# A minibinder on the acidic flank of a flavodoxin

The surface this binder covered was a patch of helices and loops crowded with aspartates, with a few hydrophobic side chains among them. It belonged to a flavodoxin from the Terrabacteria group, and the binder was an 82-residue miniprotein.

Here is the target: MQVKILYTSLTGNTQEAVDVLSDALENIDAEVVAFDADDGIAADEFFSDGDAYVLASYTDGEGELPDGMLDLADDLADIDLNGLPVAVLGTGDTSYEYFCGAVDELEKLVQQAGGQLIAPSVKIEMAPDDAACAAIAQFAQTLVTQAQNLSEN

And here is the starting binder: QFFLKTARGIERLSRAQLQRRMALWRPQFKKWLEEYYPPYSDIEALSEEQLERLFQMFLQYEEEKRARRRAARASGEGRRRR

This is the structural model for those sequences.
């Protein structure tokens, strides 16, 4: 099973969360391919040839998508995911009014594009602590289980 | 094989991969044909080879659009990142 991760990170918090997720997925025998959104992968290339897809983002400013996710957002408005299995993970700061607002926006964009959200999103304050790492491990297990169920049924 | 110039280099696509990409883009590809290639906008009337050639052109058009968007962001967005 291959899980593709598209992430954007500014201060390292999201990168650390993606590293935790990748390790958790590999521990349950999933193959992980991660892409930095700043490298410019198009959404139609990203959403191809994987078994499940993860979008991982920090939240910019007043709960907005960061610049690194703007091309993805534009592409999602124009493409049809046809039920492809997606899950969302994000980092934020609870001192701001819209904690992890980028997660909420990505969920909306995925569903509007016809994608299927197959695991509850994980919202992490700052860098992952022990509780966040446990939540990411559960997210990884749910993602793999649900993706396997879709491919088998 | 089909080739697409991207920000990350040249992407090679098999015929099967091209067809899966077309499924992701079908409404926008039809709209693009209506705008830029009206005699070919009836997708059902196209041969398989015509369809694949036009869709490859469409993917290149979308890549150029992404490149212009990224260039505009870099020239206008650099101040926000400093």
């Amino acid at each position: 099973m291959q899980v593709k991760i598209l992430y954007t990170s500014l201060t390292g918090n999201t990168q650390e969360a993606v590293d935790v997720l990748s390790d958790a997925l590999e521990n349950i025998d999933a193959e992980v391919v991660a892409f930095d959104a700043d490298d410019g992968i198009a959404a139609d290339e990203f959403f191809s040839d994987g078994d499940a897809y993860v979008l991982a983002s920090y939240t910019d400013g007043e709960g907005e998508l960061p610049d690194g996710m703007l091309d993805l957002a534009d592409d999602l408005a124009d493409i049809d995911l046809n039920g492809l299995p997606v899950a969302v993970l994000g980092t934020g700061d609870t001192s701001y009014e819209y904690f992890c607002g980028a997660v909420d926006e990505l969920e909306k964009l995925v569903q509007q594009a016809g994608g299927q959200l197959i695991a509850p999103s994980v919202k992490i304050e700052m860098a992952p602590d022990d509780a966040a790492c446990a939540a990411i491990a559960q997210f990884a297990q749910t993602l793999v289980t649900q993706a396997q169920n879709l491919s088998e049924n | 094989q089909f080739f697409l110039k991207t920000a990350r280099g040249i992407e090679r696509l098999s015929r099967a991969q091209l067809q899966r990409r077309m499924a992701l883009w079908r409404p926008q590809f039809k709209k693009w044909l209506e705008e830029y290639y009206p005699p070919y906008s009836d997708i059902e009337a196209l041969s398989e080879e015509q369809l694949e050639r036009l869709f490859q052109m469409f993917l290149q058009y979308e890549e150029e659009k992404r490149a212009r968007r990224r260039a505009a962001r870099a020239s206008g967005e650099g101040r926000r990142r400093r």

All the structures and binding effects that follow were computed, and none was measured. A script chose the replacements, and each variant was built on and compared with the best design so far, the incumbent. Replaced residues are always the binder's.

At the outset, the binder's first helix lay along the target's Asp44, Asp49 and Asp78. Its second helix offered arginines to the target's Asp71, Asp74 and Asp75.

## Glu63 to Pro, Arg73 to Lys and Arg80 to Met

Predicted affinity for this first variant diminished versus the incumbent. In the second helix, Arg73 had touched the target's Leu70 and formed salt bridges with Asp71 and Asp74; lysine kept only the bridge to Asp74. In the tail, methionine gave up Arg80's bridge to the target's Asp67. Proline lost a marginal contact and may have strained the second helix. Any of the three could have been responsible.

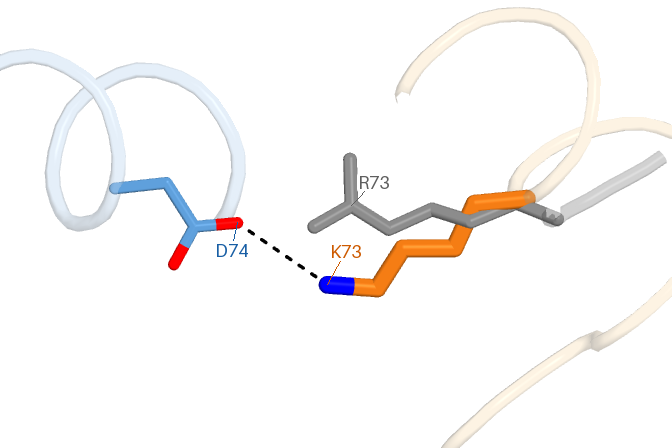
Arg73 to Lys near the target's Asp74, with the old binder laid onto the new pose, the old side chain gray, the new one orange and target residues blue. Here and below, any dashes link polar atoms that lie close in one sampled model; the description keeps to bonds found in a majority of the models.

## Arg21 to Asp, Ala23 to Val and Arg66 to Lys

These replacements, placed in the incumbent, shifted predicted binding sharply for the worse. No reliable pose emerged, so we can reason only from the old contacts. Arg21, in the first helix, and Arg66, in the second, had both paired with the target's Asp44, while Ala23 had only grazed the target. An aspartate facing that acid was a plausible culprit, though it was not tested alone.

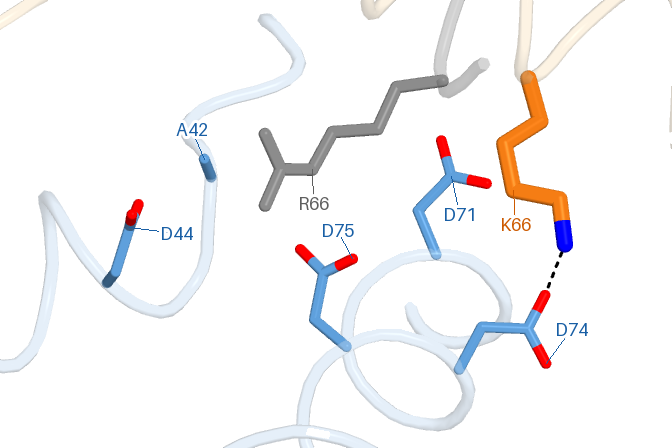
Arg66 to Lys, with the target's Ala42, Asp44 and Asp75.

## Arg8 to Tyr, Glu11 to His and Arg73 to Asn

According to the model, this trio likely weakened binding greatly, and again the pose was uncertain. Arg8, in a loop, had bridged to the target's Glu45, and Arg73 to its Asp71 and Asp74. Losing both positive charges may have outweighed any relief from removing Glu11, a strand residue that had sat close to the like-charged Glu45.

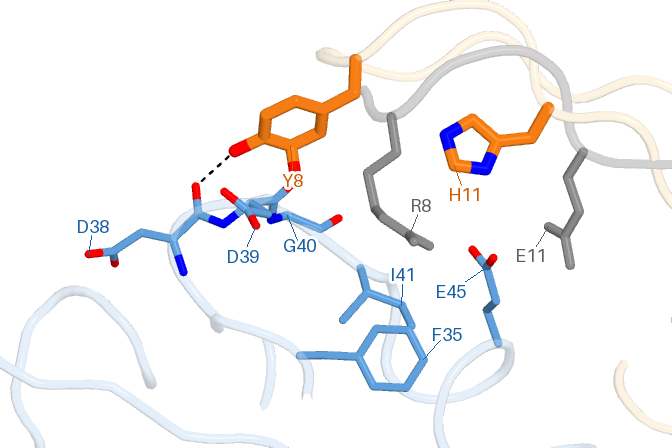
Arg8 to Tyr and Glu11 to His, with the target's Phe35, Asp39 and Glu45.

## Arg81 to Lys

When this replacement was made, predicted binding stayed about where it was. Neither side chain held a lasting contact from this tail position, and the charge was preserved. The incumbent remained.

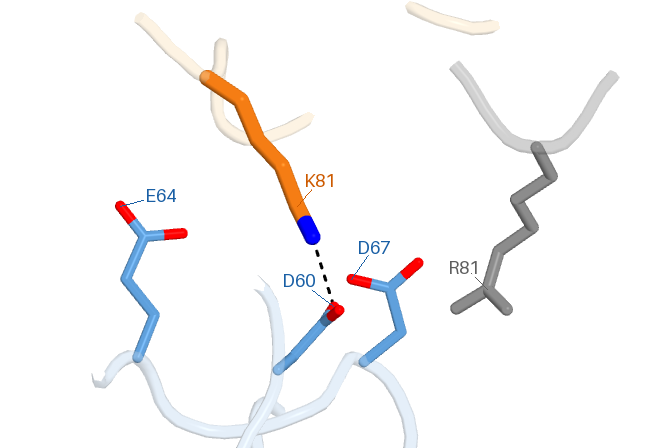
Arg81 to Lys, with the old binder laid onto the new pose and the target's Asp60, Glu64 and Asp67.

## Arg70 to Ile

What happened to predicted binding here was that it went up. In the second helix, Arg70 had formed a salt bridge with the target's Asp71, and isoleucine simply rested against that residue. Meanwhile the binder's Leu24 reached the target's Phe47, and its Arg66 traded a bridge to Asp44 for a hydrogen bond to the Gly40 backbone and closer contact with Asp75.

I would infer that the binder settled into a better fit, worth more than the lost charge pairs. This variant became the incumbent.

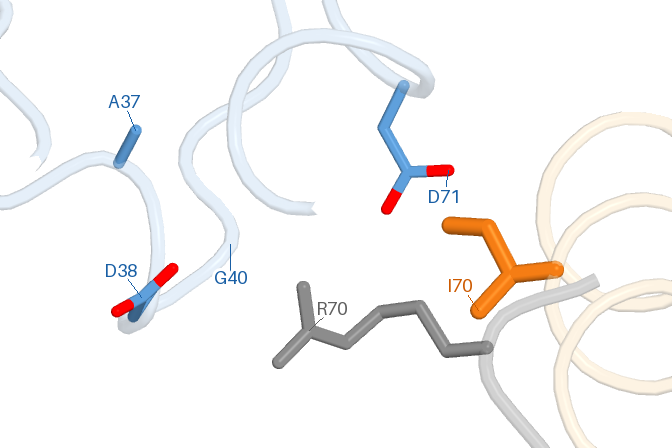
Arg70 to Ile, with the target's Gly40 and Asp71.

## Arg66 to Glu

Relative to that new incumbent, predicted binding deteriorated. Arg66 had held the target's Gly40 backbone, Ala42 and Asp75, whereas glutamate kept no stable contact. A carboxylate can neither donate a hydrogen bond to a backbone carbonyl nor pair with an aspartate, which probably explains the loss.

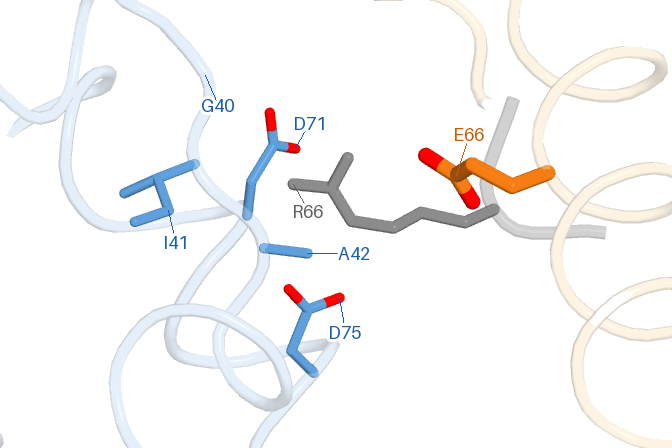
Arg66 to Glu, with the target's Gly40, Ala42 and Asp75.

## Leu24 to Met and Arg73 to Glu

With this pair, predicted affinity improved over the incumbent. In the first helix, methionine kept leucine's contacts with the target's Asp44 and Phe47 and its backbone hydrogen bond to Asp80, but touched Ile79 instead of Leu81. Nearby, the binder's Arg20 gained the target's Phe47 backbone and Leu84.

Glu73, however, exchanged salt bridges for likely repulsion from the target's Asp71 and Asp74. The flexible methionine seemed the likelier benefit, but the two were not separated. Both were carried forward.

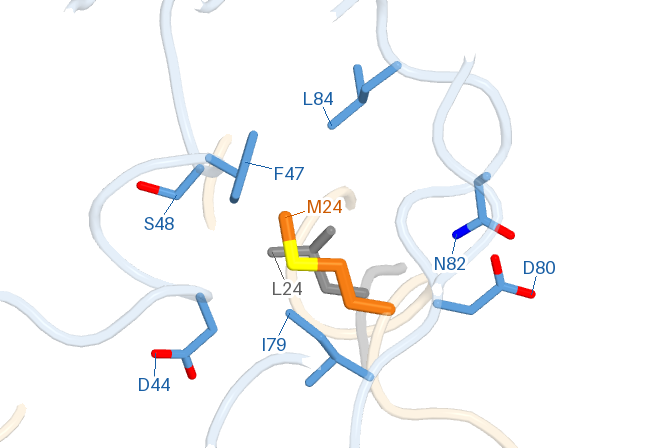
Leu24 to Met, with the target's Asp44, Phe47, Ile79 and Asp80.

## Arg8 to Lys, Leu13 to Ile and Glu73 to Arg

Placed in the incumbent, these three shifted predicted binding favorably. Arg73 recovered its contact with the target's Leu70 and its bridges to Asp71 and Asp74. Lys8 gave up arginine's contacts with the target's Gly40, Ile41 and Glu45 for a hydrogen bond to the Asp39 backbone. Position 13, in a strand, made no lasting contact either way.

Turning repulsion back into attraction was an appealing explanation, though an unproven one. All three entered the incumbent.

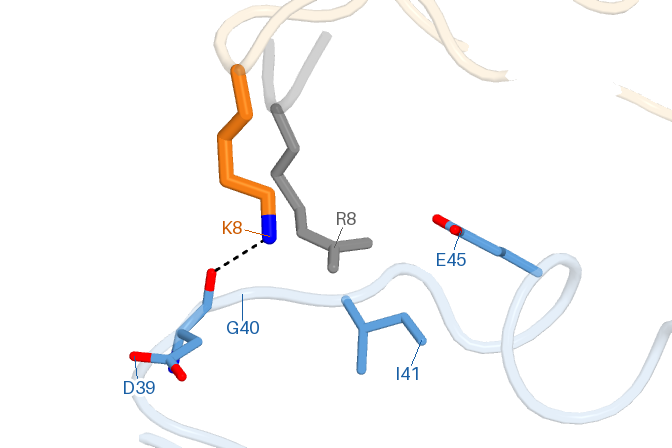
Arg8 to Lys, with the target's Asp39, Gly40, Ile41 and Glu45.

## Arg21 to Gln, Ala23 to Pro and Arg80 to Lys

The model suggested a steep loss of binding and gave no dependable pose. Arg21 had lain across the target's Asp44, Glu45 and Ser48, and neutral glutamine could not reproduce its salt bridge to Asp44. Ala23 had made a backbone hydrogen bond to the target's Asn82, and proline may have distorted the helix there. Arg80 had only brushed the target's Asp74.

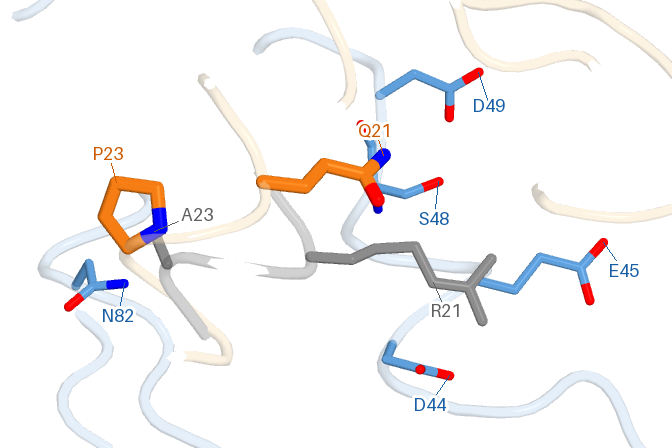
Arg21 to Gln and Ala23 to Pro, with the variant laid onto the earlier pose beside the target's Asp44, Glu45 and Asn82.

## Met24 to Phe, Arg73 to Lys and Arg80 to Glu

With these replacements made, predicted binding went far down, and the binder could not be placed reliably. A rigid ring may not have fitted where methionine lay against the target's Phe47 and Ile79. But the variant also altered Arg73 and put a negative charge in the tail, near the target's Asp74, so the cause stayed open.

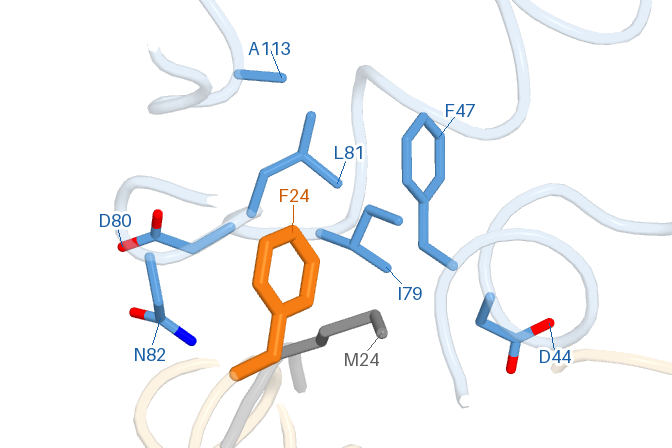
Met24 to Phe, with the variant laid onto the earlier pose beside the target's Phe47, Ile79 and Asp80.

## Lys8 to Asp, Arg69 to Tyr and Arg80 to Met

What followed was a large drop in predicted binding. Asp8 lost lysine's hydrogen bond to the target's Asp39, and Met80 made no lasting contact. In the second helix, Arg69 had bridged to the target's Asp74 and Asp75; tyrosine offered only a hydrogen bond to Asp74. The binder's Arg82 picked up the target's Asp75 and Asp78, but apparently could not offset so much lost positive charge.

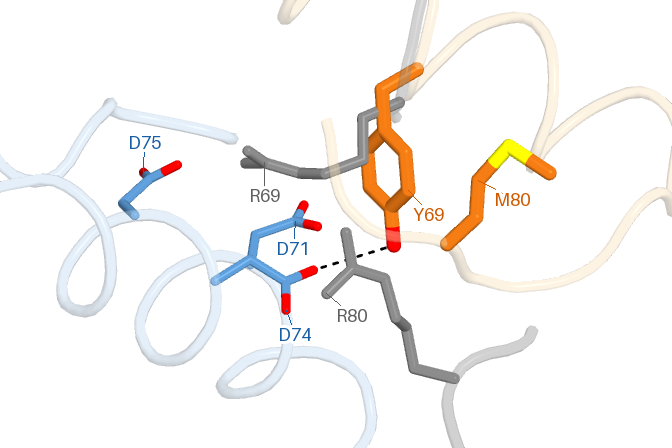
Arg69 to Tyr and Arg80 to Met, with the target's Asp71, Asp74 and Asp75.

## Arg66 to Phe and Arg80 to His

Against the incumbent, predicted binding deteriorated severely. Phenylalanine still touched the target's Ala42 but lost the Gly40 hydrogen bond and the Asp75 salt bridge. Histidine gave up only a faint contact. Together with the earlier glutamate result, this suggested that position 66 needed arginine's polar tip, although His80 may have contributed.

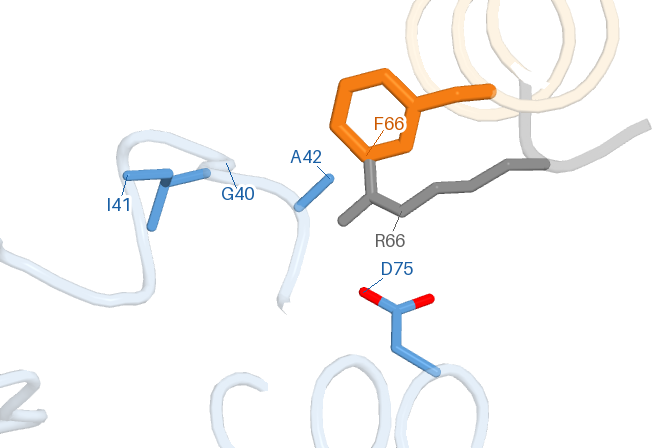
Arg66 to Phe, with the target's Gly40, Ala42 and Asp75.

## Gln28 to Asn

Predicted affinity was essentially retained. Gln28, in the first helix, had just skimmed the target's Asp78, and the shorter asparagine hydrogen-bonded to that residue's backbone. The new bond brought no clear benefit, and the incumbent kept its glutamine.

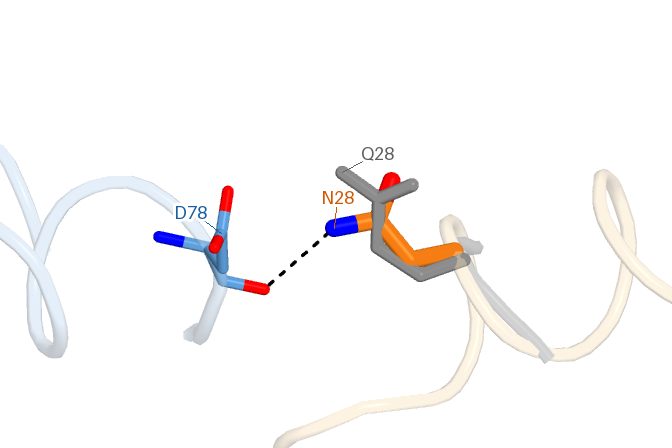
Gln28 to Asn, with the target's Asp78.

## Arg20 to Tyr

This replacement shifted predicted binding very unfavorably. From the first helix, Arg20 had hydrogen-bonded to the target's Tyr53 and the backbones of Phe47 and Gly50, while lying against Ser48, Asp49 and Leu84. Tyrosine kept only the contacts with Ser48 and Asp49. Presumably a ring with one hydroxyl could not match arginine's reach and fan of hydrogen-bond donors.

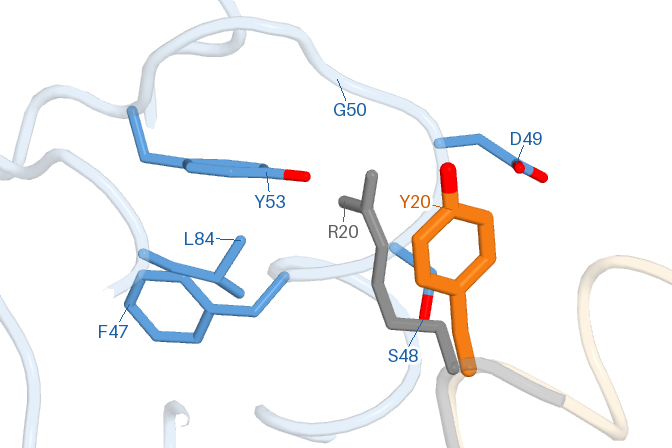
Arg20 to Tyr, with the target's Phe47, Asp49, Gly50 and Tyr53.

## Gln17 to Glu

By the model's account, this likely diminished binding a great deal. Gln17, in the first helix, had hydrogen-bonded to the target's Asp49. Glutamate bonded to the target's Ser48 instead and put like charge beside Asp49. The binder's Arg20 gained a bridge to Asp49 but lost the Phe47 backbone. With shape nearly unchanged, the swap of amide for acid was the probable cause.

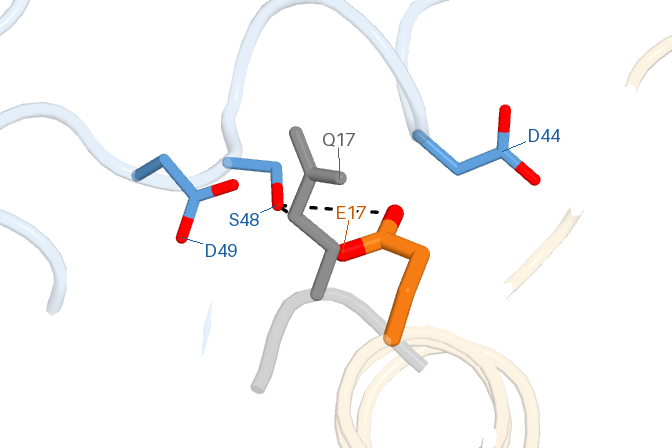
Gln17 to Glu, with the target's Asp44, Ser48 and Asp49.

## Gln17 to Asp

When aspartate went in, predicted binding fell steeply. It too bonded to the target's Ser48 and sat close to Asp49, while the binder's Arg20 lost the target's Phe47 and Gly50 backbones. Shortening the acid evidently did not relieve the conflict.

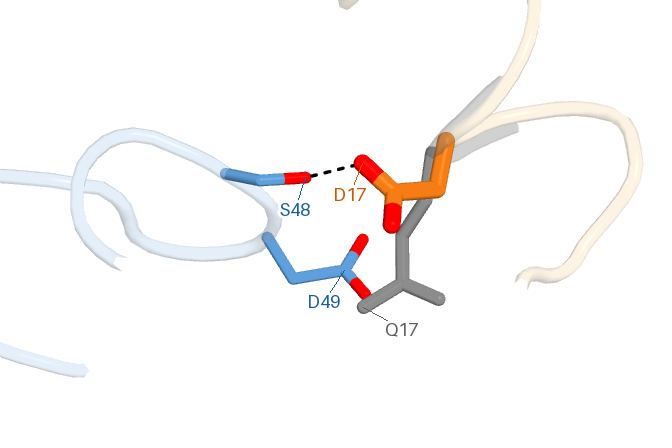
Gln17 to Asp, with the target's Ser48 and Asp49.

## What this target wants from a binder

The best design was the incumbent left by Arg8 to Lys, Leu13 to Ile and Glu73 to Arg. It differed from the start by Lys8, Ile13, Met24 and Ile70. Its predicted binding was far better, and its interface was modelled with confidence.

Here is its sequence: QFFLKTAKGIERISRAQLQRRMAMWRPQFKKWLEEYYPPYSDIEALSEEQLERLFQMFLQYEEEKRARRIAARASGEGRRRR

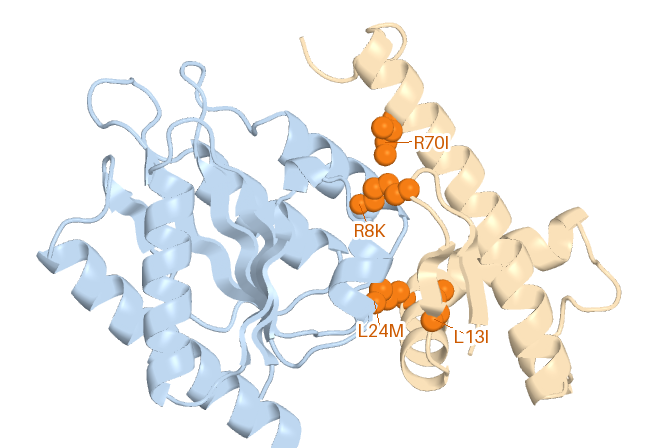
The final complex, with the target pale blue, the binder pale orange and side chains that differ from the start as orange spheres.

On the binder's first helix, the predictions favored a neutral amide at 17, facing the target's Asp49, and an arginine at 20 to reach backbone carbonyls. Methionine at 24 suited the target's Phe47 and Ile79. Arg21 and Trp25 both engaged the target's Asp44, though the first was replaced only in combination and the second never.

On the second helix, they favored arginine at 66 and, less directly, at 69 and 73, facing the target's Asp71, Asp74 and Asp75. In the early loop, Lys8 reached the target's Asp39. Not every salt bridge earned its place, since isoleucine was predicted to beat arginine at 70. Positions 28 and 81 tolerated conservative changes.

The predictions argued most clearly against acids at 17 and 66 and tyrosine at 20. With less certainty, they also disfavored prolines within the helices and aromatic rings at 24, 66 and 69.